# Notebook: a nanobody against the co-chaperonin GroES

The target is GroES, the bacterial co-chaperonin.

Target sequence, numbered sequentially: MKIRPIGKRVLIKLIKEEEKTASGIILPGAGDKDKPNMGEVIAVGTGEDMPNIKPGEKIIYSKYAGTEIKDGEEKYLVLNIEDVLAIID

Starting nanobody, also numbered sequentially: QVQLVESGGGLVQPGGSLRLSCAASGFIFDFYDMNWYRQVPGQGLEWVTSIDDDGDTNYADSVKGRFTVSRDNPKSTVSLQMNSLKPEDTGVYYCMARHAVPGDLYHWGQGTQVTVSS

Predicted structure:
């Protein structure tokens, strides 16, 4: 299934954090509470005044923002454009 | 409402086996890393094992080779197969779900008692 965001929205896939402790997982509240929320753009909506964001680009988005979408085994997040904070070059 | 419900605990003799299960509801399970912790008497809370949202597993050194974690995303369950149990494995086992991003969204179950005694 192909998902096309409508309006001033972007569809992303989440980028997982790569760093782990020697034991694999840090206990909650013990460590990394300030990690940036990042994703790879899969599709871009057609809303007026959209910033120049293209599929394949990596972005940072607002914490807790977006709507989670599951499509079979695929996981996506649909964000309103105002929740996109930065593009990572 | 978010729920994590552990089951399968009990009393077992040393060398025995138990299979724990954790049923999740109220959130999209596939977005969460799943974890098992245990509260061992006199030792505080101890991480046991994790299985991330992509199915990759990690184990504490004390349980490697004896415990196997698995997940069933369609059923929203995580399971822990515990073999070759020792008295040191006695404790309350907790299921914990942690969102893959952001990692500070998490939920705890109420725990299930495992007792390994002759």
């Amino acid at each position: 299934m192909k998902i096309r965001p409508i309006g001033k929205r972007v569809l992303i896939k989440l980028i997982k954090e790569e760093e782990k402790t020697a034991s694999g997982i840090i206990l909650p509240g013990a460590g990394d509470k300030d990690k940036p929320n990042m994703g790879e753009v899969i599709a871009v909506g057609t809303g007026e005044d959209m910033p120049n964001i293209k599929p394949g680009e990596k972005i940072i988005y607002s914490k807790y923002a977006g709507t989670e979408i599951k499509d079979g085994e695929e996981k996506y997040l649909v964000l309103n454009i105002e929740d996109v904070l930065a593009i990572i070059d | 409402q978010v729920q994590l419900v552990e089951s399968g605990g009990g009393l077992v003799q040393p060398g025995g086996s138990l299979r724990l299960s954790c049923a999740a509801s109220g959130f999209i399970f596939d977005f969460y890393d799943m974890n098992w912790y245990r509260q061992v008497p006199g030792q505080g809370l101890e991480w046991v094992t994790s299985i991330d949202d992509d199915g990759d597993t990690n184990y504490a050194d004390s349980v490697k080779g004896r415990f196997t974690v698995s997940r069933d995303n369609p059923k929203s369950t995580v399971s822990l197969q515990m073999n070759s149990l020792k008295p040191e494995d006695t404790g309350v086992y907790y299921c914990m779900a942690r969102h893959a991003v952001p990692g500070d969204l998490y939920h705890w179950g109420q725990g299930t008692q495992v007792t390994v005694s002759s």

Every structure and every effect on binding described here was computed by a structure prediction model that scored the interface; nothing was measured.

## The tip of CDR3

The first round made the edit A100I/V101D, at two neighboring CDR3 positions. In the starting design, A100 had no steady contact with the target, while V101 packed against the target's N37. The edited design scored above the start and became the running best. The pose shifted: I100 now lay against target L14 and K16, and D101 packed on L14 and Y61 while hydrogen-bonding to N37 and Y61. A likely reason is that aspartate can hydrogen-bond to these polar neighbors, which valine's side chain cannot do.

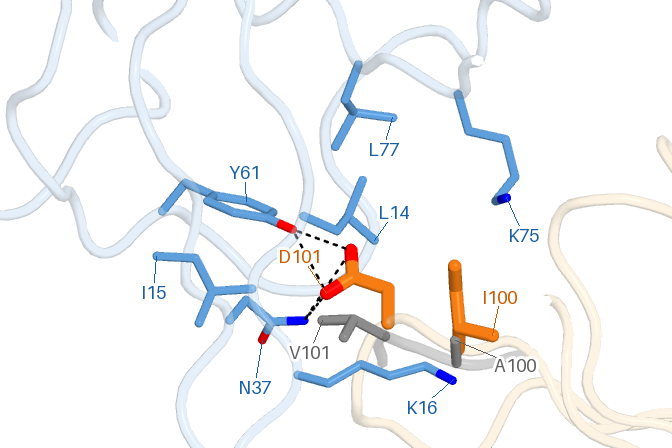
Close-up of V101D and A100I, with the old side chains in gray, the new ones in orange and target residues L14, I15, K16, N37, Y61, K75 and L77 in blue. These views use one predicted model apiece and draw its polar contacts as dashes; some don't hold up in repeat predictions, and the text doesn't count them.

## CDR1 and CDR2 over the target's lysines

The next round tried D53V/Y106I. D53, in CDR2, formed salt bridges with target K16 and K75 and also packed on K75; Y106, in CDR3, packed on target P28. Computed binding went down by a large margin, and the running best was kept. The model could not place this variant with confidence, so its new contacts cannot be read. Valine has no charge to offer two lysines, which may be part of the problem.

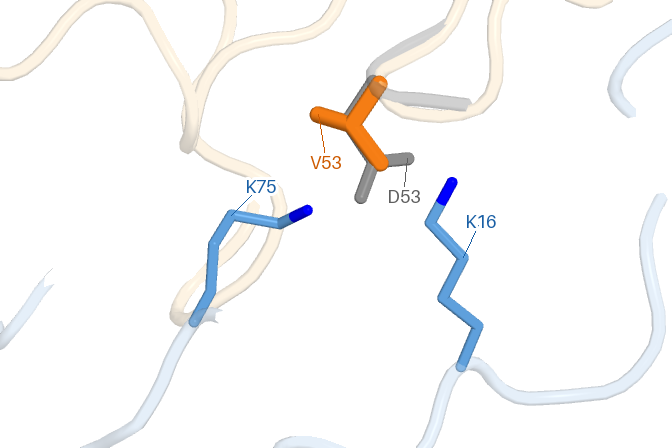
Close-up of D53V, laid onto the earlier design's pose, with target residues K16 and K75.

Position 53 was edited again in I28P/D53R/Y106V. I28, in CDR1, packed on target K70, and the roles of D53 and Y106 were as before. This combination scored far below the running best and was dropped, again without a trustworthy placement. Arginine would bring a positive charge towards K16 and K75, so repulsion is a plausible contributor.

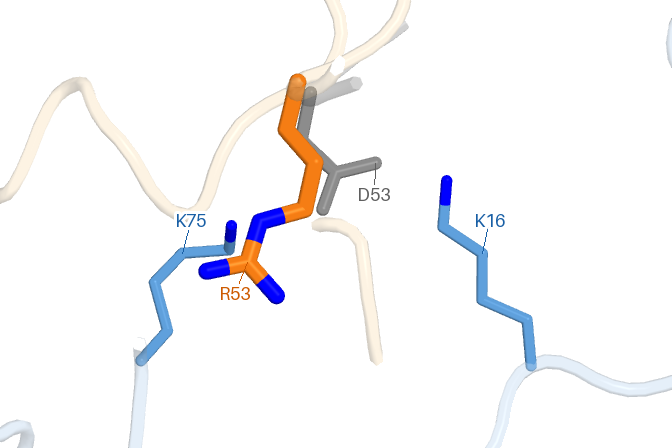
Close-up of D53R, laid onto the earlier design's pose, with target residues K16 and K75.

I28Y/F31E/D54Q came next. I28 still rested on K70. F31, in CDR1, packed on target E68, I69 and K75, and D54, in CDR2, made only slight contact with K75. The edit was predicted to weaken binding greatly, so the running best stood. No reliable pose emerged. Glutamate lacks the greasy ring that phenylalanine laid on I69, a probable cost, though the three edits cannot be separated.

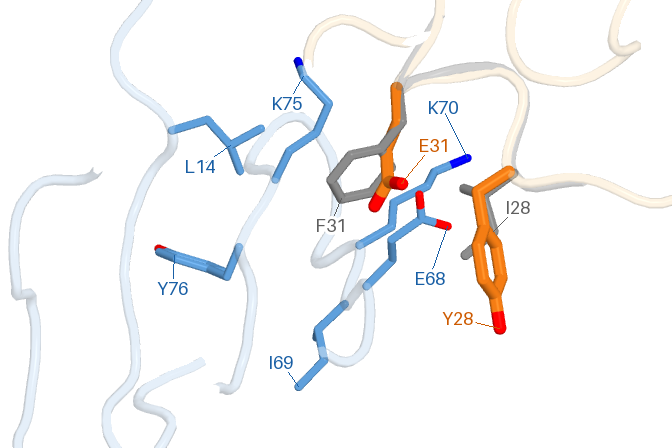
Close-up of F31E and I28Y, laid onto the earlier design's pose, with target residues L14, E68, I69, K70, K75 and Y76.

## CDR3 beside N37 and Y64

This round's edit, D101E/P102L/D104M, fell entirely in CDR3. D101 packed on target L14 and Y61 and hydrogen-bonded to N37 and Y61. P102 packed on target K35, and its backbone hydrogen-bonded to N37. D104 hydrogen-bonded to Y64. The result scored far below the running best, which was retained, and the model gave no dependable view of the new side chains. Methionine is a poor substitute for aspartate in a hydrogen bond, which may have cost the contact with Y64.

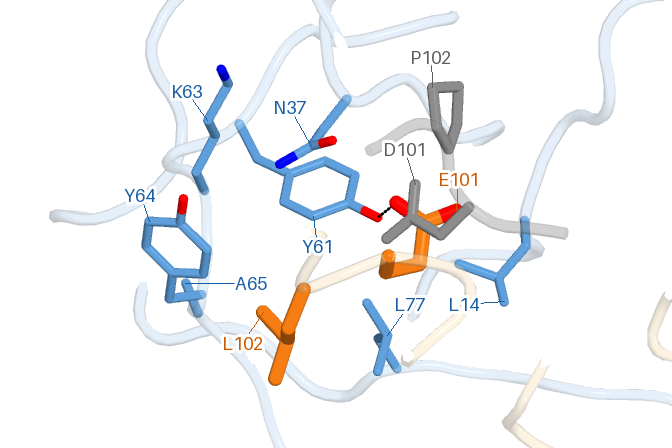
Close-up of D101E and P102L, with target residues L14, N37, Y61, K63, Y64, A65 and L77.

D30L/N58F/D104L then touched all three loops. D30, in CDR1, packed on target K70 and K75 and formed a salt bridge with K70. N58, in CDR2, only grazed target T21 and A22, and D104 held its hydrogen bond to Y64. Computed binding dropped steeply, and the edit was not carried forward. The variant's pose was too uncertain to interpret. Leucine at 30 cannot form a salt bridge with K70, one likely loss among three changes.

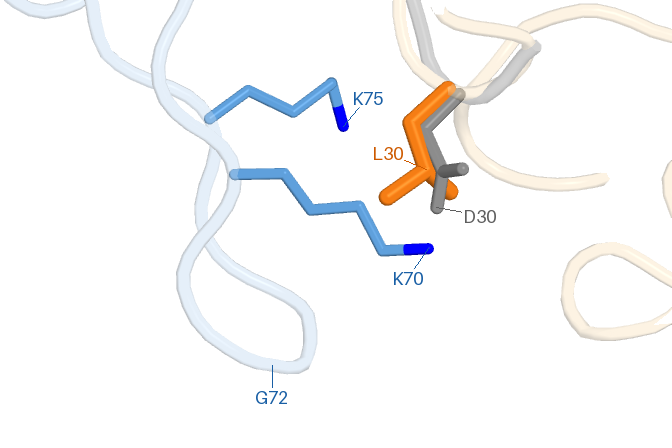
Close-up of D30L, laid onto the earlier design's pose, with target residues K70, G72 and K75.

N58G/P102L/Y106W followed. N58 had its slight touch on T21 and A22, P102 its packing on K35 and backbone hydrogen bond to N37, and Y106 its packing on P28. The variant scored below the running best, a plain loss rather than a collapse, and was set aside. Here the pose could be read. G58 touched nothing steadily, L102 packed on target K63 and Y64, and W106 merely brushed G29. D54 gained a salt bridge with K16, but D33 lost its own, and D101 no longer packed on Y61. With contacts both won and lost, the cause stays open.

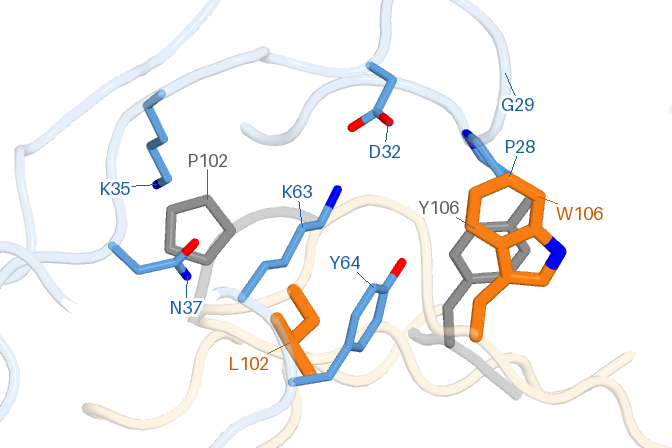
Close-up of P102L and Y106W, with target residues P28, G29, D32, K35, N37, K63 and Y64.

F31L/P102I/Y106F swapped in other hydrophobic residues. The old F31 packed on E68, I69 and K75, P102 sat by K35 and N37, and Y106 lay on P28. The trio was predicted to weaken binding severely, and the running best did not change. The model was unsure where the variant sat. Leucine is hydrophobic but has no aromatic ring, so lost ring contact at 31 is a reasonable suspicion.

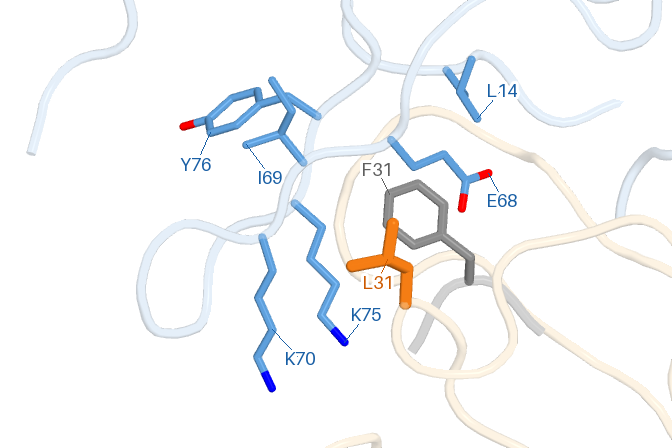
Close-up of F31L, with target residues L14, E68, I69, K70, K75 and Y76.

Another CDR3 pair was R98N/P102R. R98 lightly touched a stretch of the target from I26 to D32, and P102 had its usual contacts with K35 and N37. This pair scored below the running best, by a plain margin, and was not kept. N98 had no steady contact. R102 packed on Y64, and its side chain hydrogen-bonded to the backbone of target A65 and G66. Meanwhile I100 stopped packing on K16, and G103 lost a backbone hydrogen bond to D32. These contacts do not settle why the score fell.

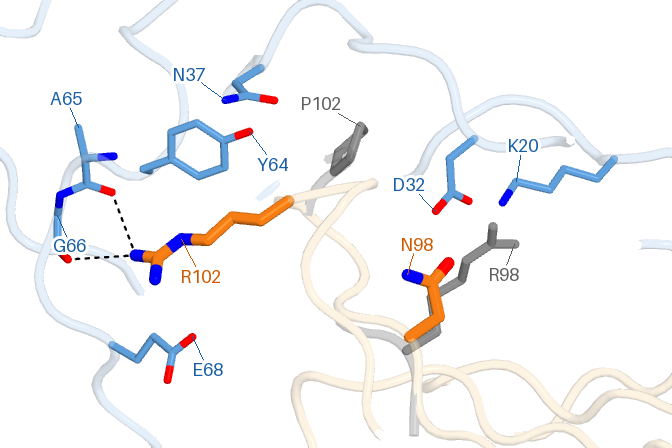
Close-up of P102R and R98N, with target residues K20, D32, N37, Y64, A65, G66 and E68.

## Charge and ring in CDR1 and CDR2

F31E/D33K/D104Y changed two CDR1 residues and one in CDR3. F31 packed on E68, I69 and K75, D33 formed a salt bridge with K16, and D104 hydrogen-bonded to Y64. Computed binding went down sharply, leaving the running best in place, and no firm pose was found. Lysine at 33 would set like charge against K16, a likely penalty, but its share of the loss is unknown.

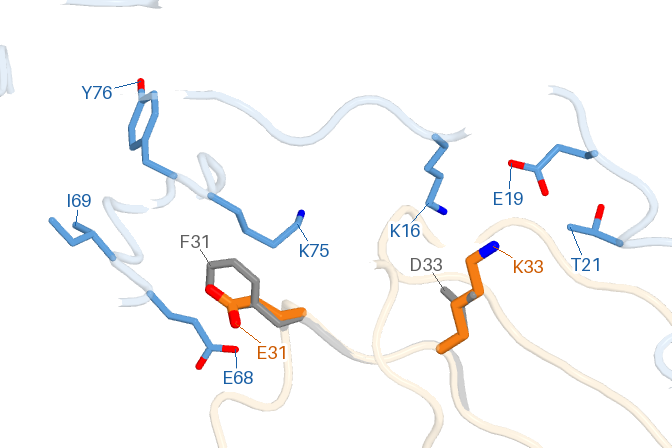
Close-up of F31E and D33K, laid onto the earlier design's pose, with target residues K16, E19, T21, E68, I69, K75 and Y76.

In F31Y/D52N/D54G, the ring at 31 stayed aromatic while CDR2 lost two acids. D52 had formed a salt bridge with K16, D54 had grazed K75, and F31 had its packing on E68, I69 and K75. The variant scored far below the running best and went no further. Its placement was not trustworthy. Asparagine is close to aspartate in size but uncharged, so losing the attraction to K16 could have mattered.

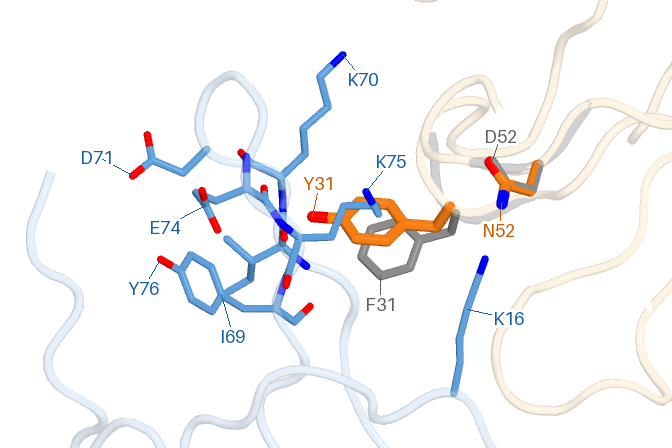
Close-up of F31Y and D52N, laid onto the earlier design's pose, with target residues K16, I69, K70, D71, E74, K75 and Y76.

I28Y/H99K/Y106T joined CDR1 to CDR3. I28 packed on K70, H99 hydrogen-bonded to target E68, and Y106 packed on P28. The edit was predicted to weaken binding by a wide margin and was discarded, with no clear pose to examine. Lysine carries the opposite charge to E68, so simple charge matching does not explain the loss.

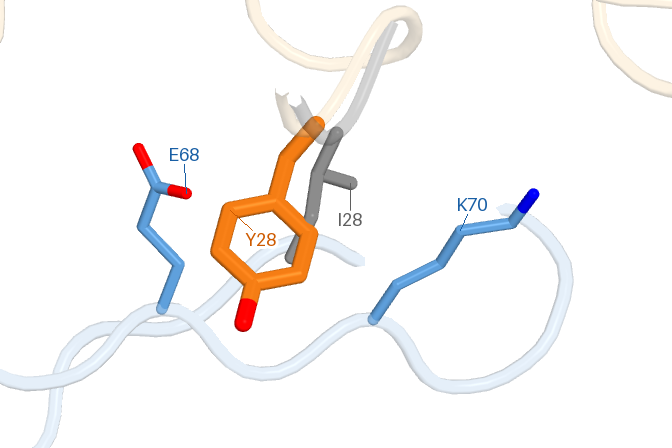
Close-up of I28Y, laid onto the earlier design's pose, with target residues E68 and K70.

## Positions 101 and 102

D56W/D101F/P102E put three new side chains into CDR2 and CDR3. D56 had no steady contact. D101 packed on L14 and Y61 and hydrogen-bonded to N37 and Y61, while P102 packed on K35 and used its backbone to hydrogen-bond to N37. Computed binding went up by a large margin, and this became the running best. F101 now packed on target I12, K13, L14, K75, Y76 and L77, with a backbone hydrogen bond to Y61. E102 packed on K63 and Y64 and hydrogen-bonded to N37 and, through its side chain, to the backbone of Y64. W56 still touched nothing steadily. A large hydrophobic ring probably suits the patch around L14, Y76 and L77, though F101 and E102 arrived together and cannot be credited separately.

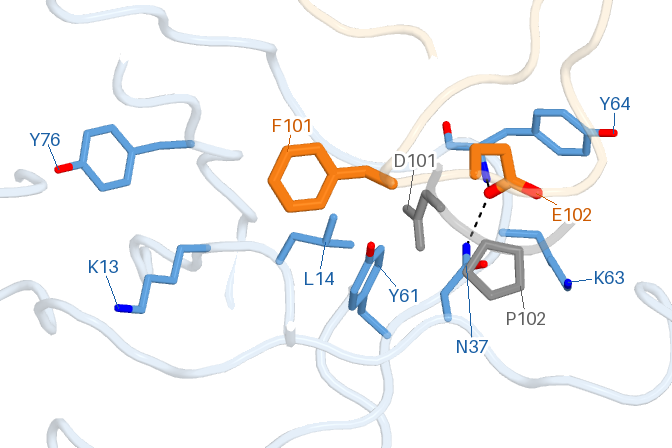
Close-up of D101F and P102E, with target residues K13, L14, N37, Y61, K63, Y64 and Y76.

I28M/Y59R/F101R tested the same CDR3 position. I28 now only skimmed E68, Y59 in CDR2 had no steady contact, and F101 had the broad packing just described. The variant scored far below the running best, which was kept. The pose shifted: M28 packed on E68, R59 remained without contact, and R101 packed on L14, E68 and L77, formed a salt bridge with E68 and hydrogen-bonded to the backbone of A65. The new polar contacts evidently did not make up the difference in the model. Arginine's charge probably fits this largely hydrophobic patch less well than a ring.

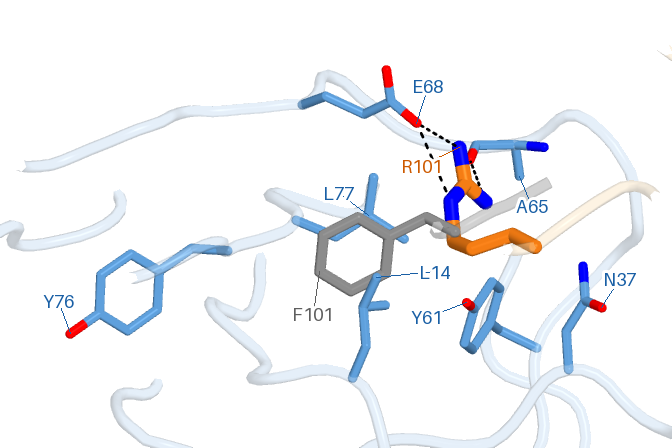
Close-up of F101R, with target residues L14, N37, Y61, A65, E68, Y76 and L77.

I100A/F101V/E102R changed three consecutive CDR3 residues. I100 packed on L14 and K75, F101 covered the patch from I12 to L14 and K75 to L77, and E102 held N37, K63 and Y64. Computed binding fell heavily, and the edit was abandoned without a confident structure. Alanine and valine are smaller than the residues they replaced and would cover less hydrophobic surface, a likely part of the loss.

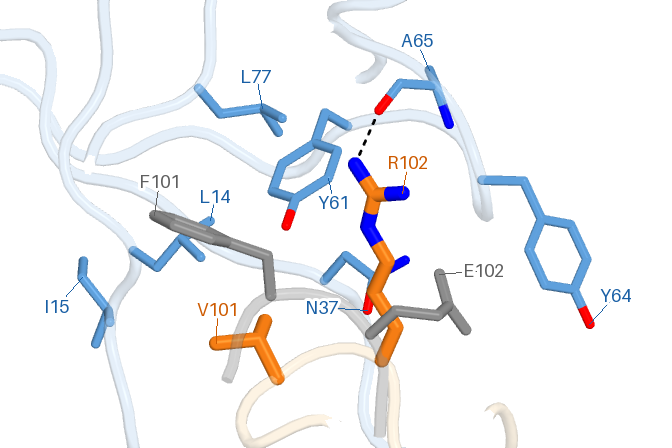
Close-up of F101V and E102R, with target residues L14, I15, N37, Y61, Y64, A65 and L77.

## Around E68 and A22

I28A/N58T/H99N gave each loop one edit. I28 barely met E68. N58 packed on A22, and its side chain hydrogen-bonded to the backbone of target K20. H99 packed on E68 and hydrogen-bonded to it. The variant scored above the running best, a plain gain, and replaced it. A28 still just grazed E68, T58 had no steady contact, and N99 kept the hydrogen bond to E68. D104 added a backbone hydrogen bond to Y64, while F101 no longer packed on I12. Asparagine is polar enough to preserve the E68 link, but the contacts do not clearly explain the gain.

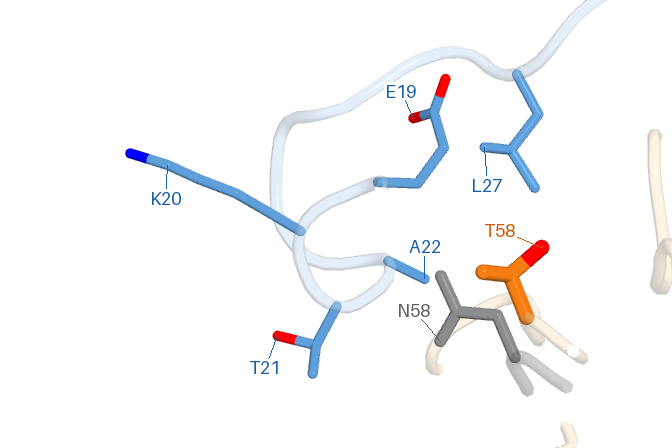
Close-up of N58T, with target residues E19, K20, T21, A22 and L27.

F31L/N35Q returned to CDR1. F31 packed on E68, I69, K70 and K75, and N35 had no steady contact. The pair was predicted to weaken binding greatly, so the running best remained. No pose could be trusted. As leucine has no ring, reduced contact at 31 is again a fair inference, with N35Q a possible contributor.

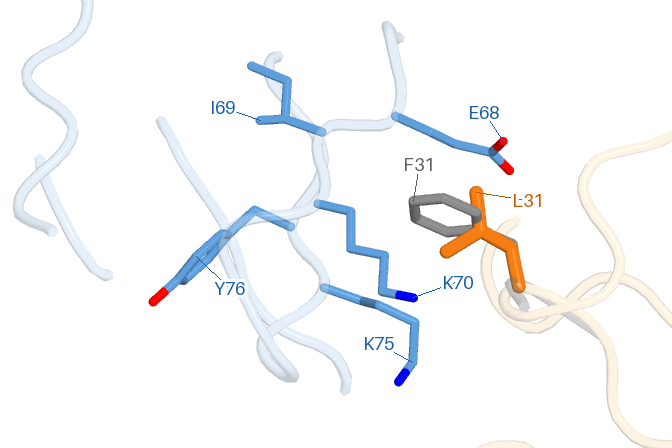
Close-up of F31L, laid onto the earlier design's pose, with target residues E68, I69, K70, K75 and Y76.

## The finished interface

The overall best was the design carrying I28A/N58T/H99N on top of the earlier kept edits. It scored far above the start.

Best design: QVQLVESGGGLVQPGGSLRLSCAASGFAFDFYDMNWYRQVPGQGLEWVTSIDDDGWTTYADSVKGRFTVSRDNPKSTVSLQMNSLKPEDTGVYYCMARNIFEGDLYHWGQGTQVTVSS

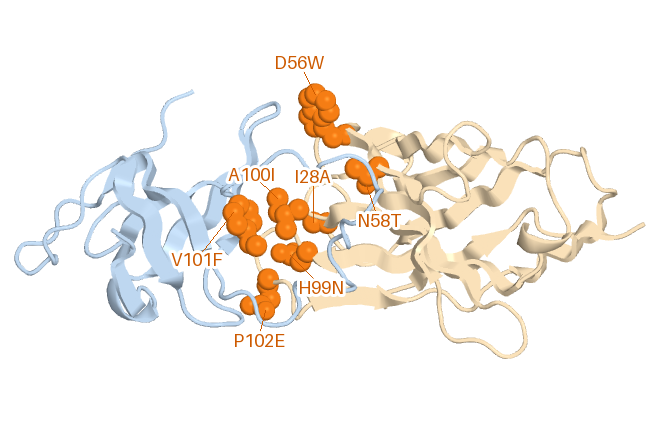
The whole final complex, with the target in pale blue, the binder in pale orange and the side chains that differ from the start shown as orange spheres.

## What GroES wants from a binder

No edit was tried alone, so these lessons are what the predictions favor, not proven rules.

This face of GroES is rich in lysine, and the predictions favor acids opposite it. In the best design, D30 pairs with K70, D52 with K16, and D53 and D54 with both K16 and K75. Every round that replaced one of these acids scored far lower, whether the newcomer was hydrophobic, neutral or positive. D33 seems less essential, since its salt bridge with K16 was lost in a round that scored far higher.

Position 31 favors phenylalanine, packed on E68, I69, K70 and K75. Glutamate, leucine and tyrosine there all belonged to rounds that fell far.

In CDR3, position 101 favors a large hydrophobic ring over K13, L14, K75, Y76 and L77. Aspartate there was part of an early gain, but phenylalanine came with a much larger one; glutamate, arginine and valine came with losses. I100 adds packing on L14 and K75. At 102, glutamate can reach N37, K63 and Y64, whereas leucine, isoleucine and arginine appeared only in lower-scoring rounds. D104 is best left acidic, beside K63 and Y64. At 99, a polar side chain that hydrogen-bonds to E68 is enough.

Position 28 appears to ask for little, as alanine was accepted with almost no contact. Y106 is safer left alone, because all five replacements sat in rounds that lost, though others changed alongside it. Above all, avoid removing the acids that face the lysines, placing positive charge there, or shrinking the hydrophobic side chains at 31 and 101.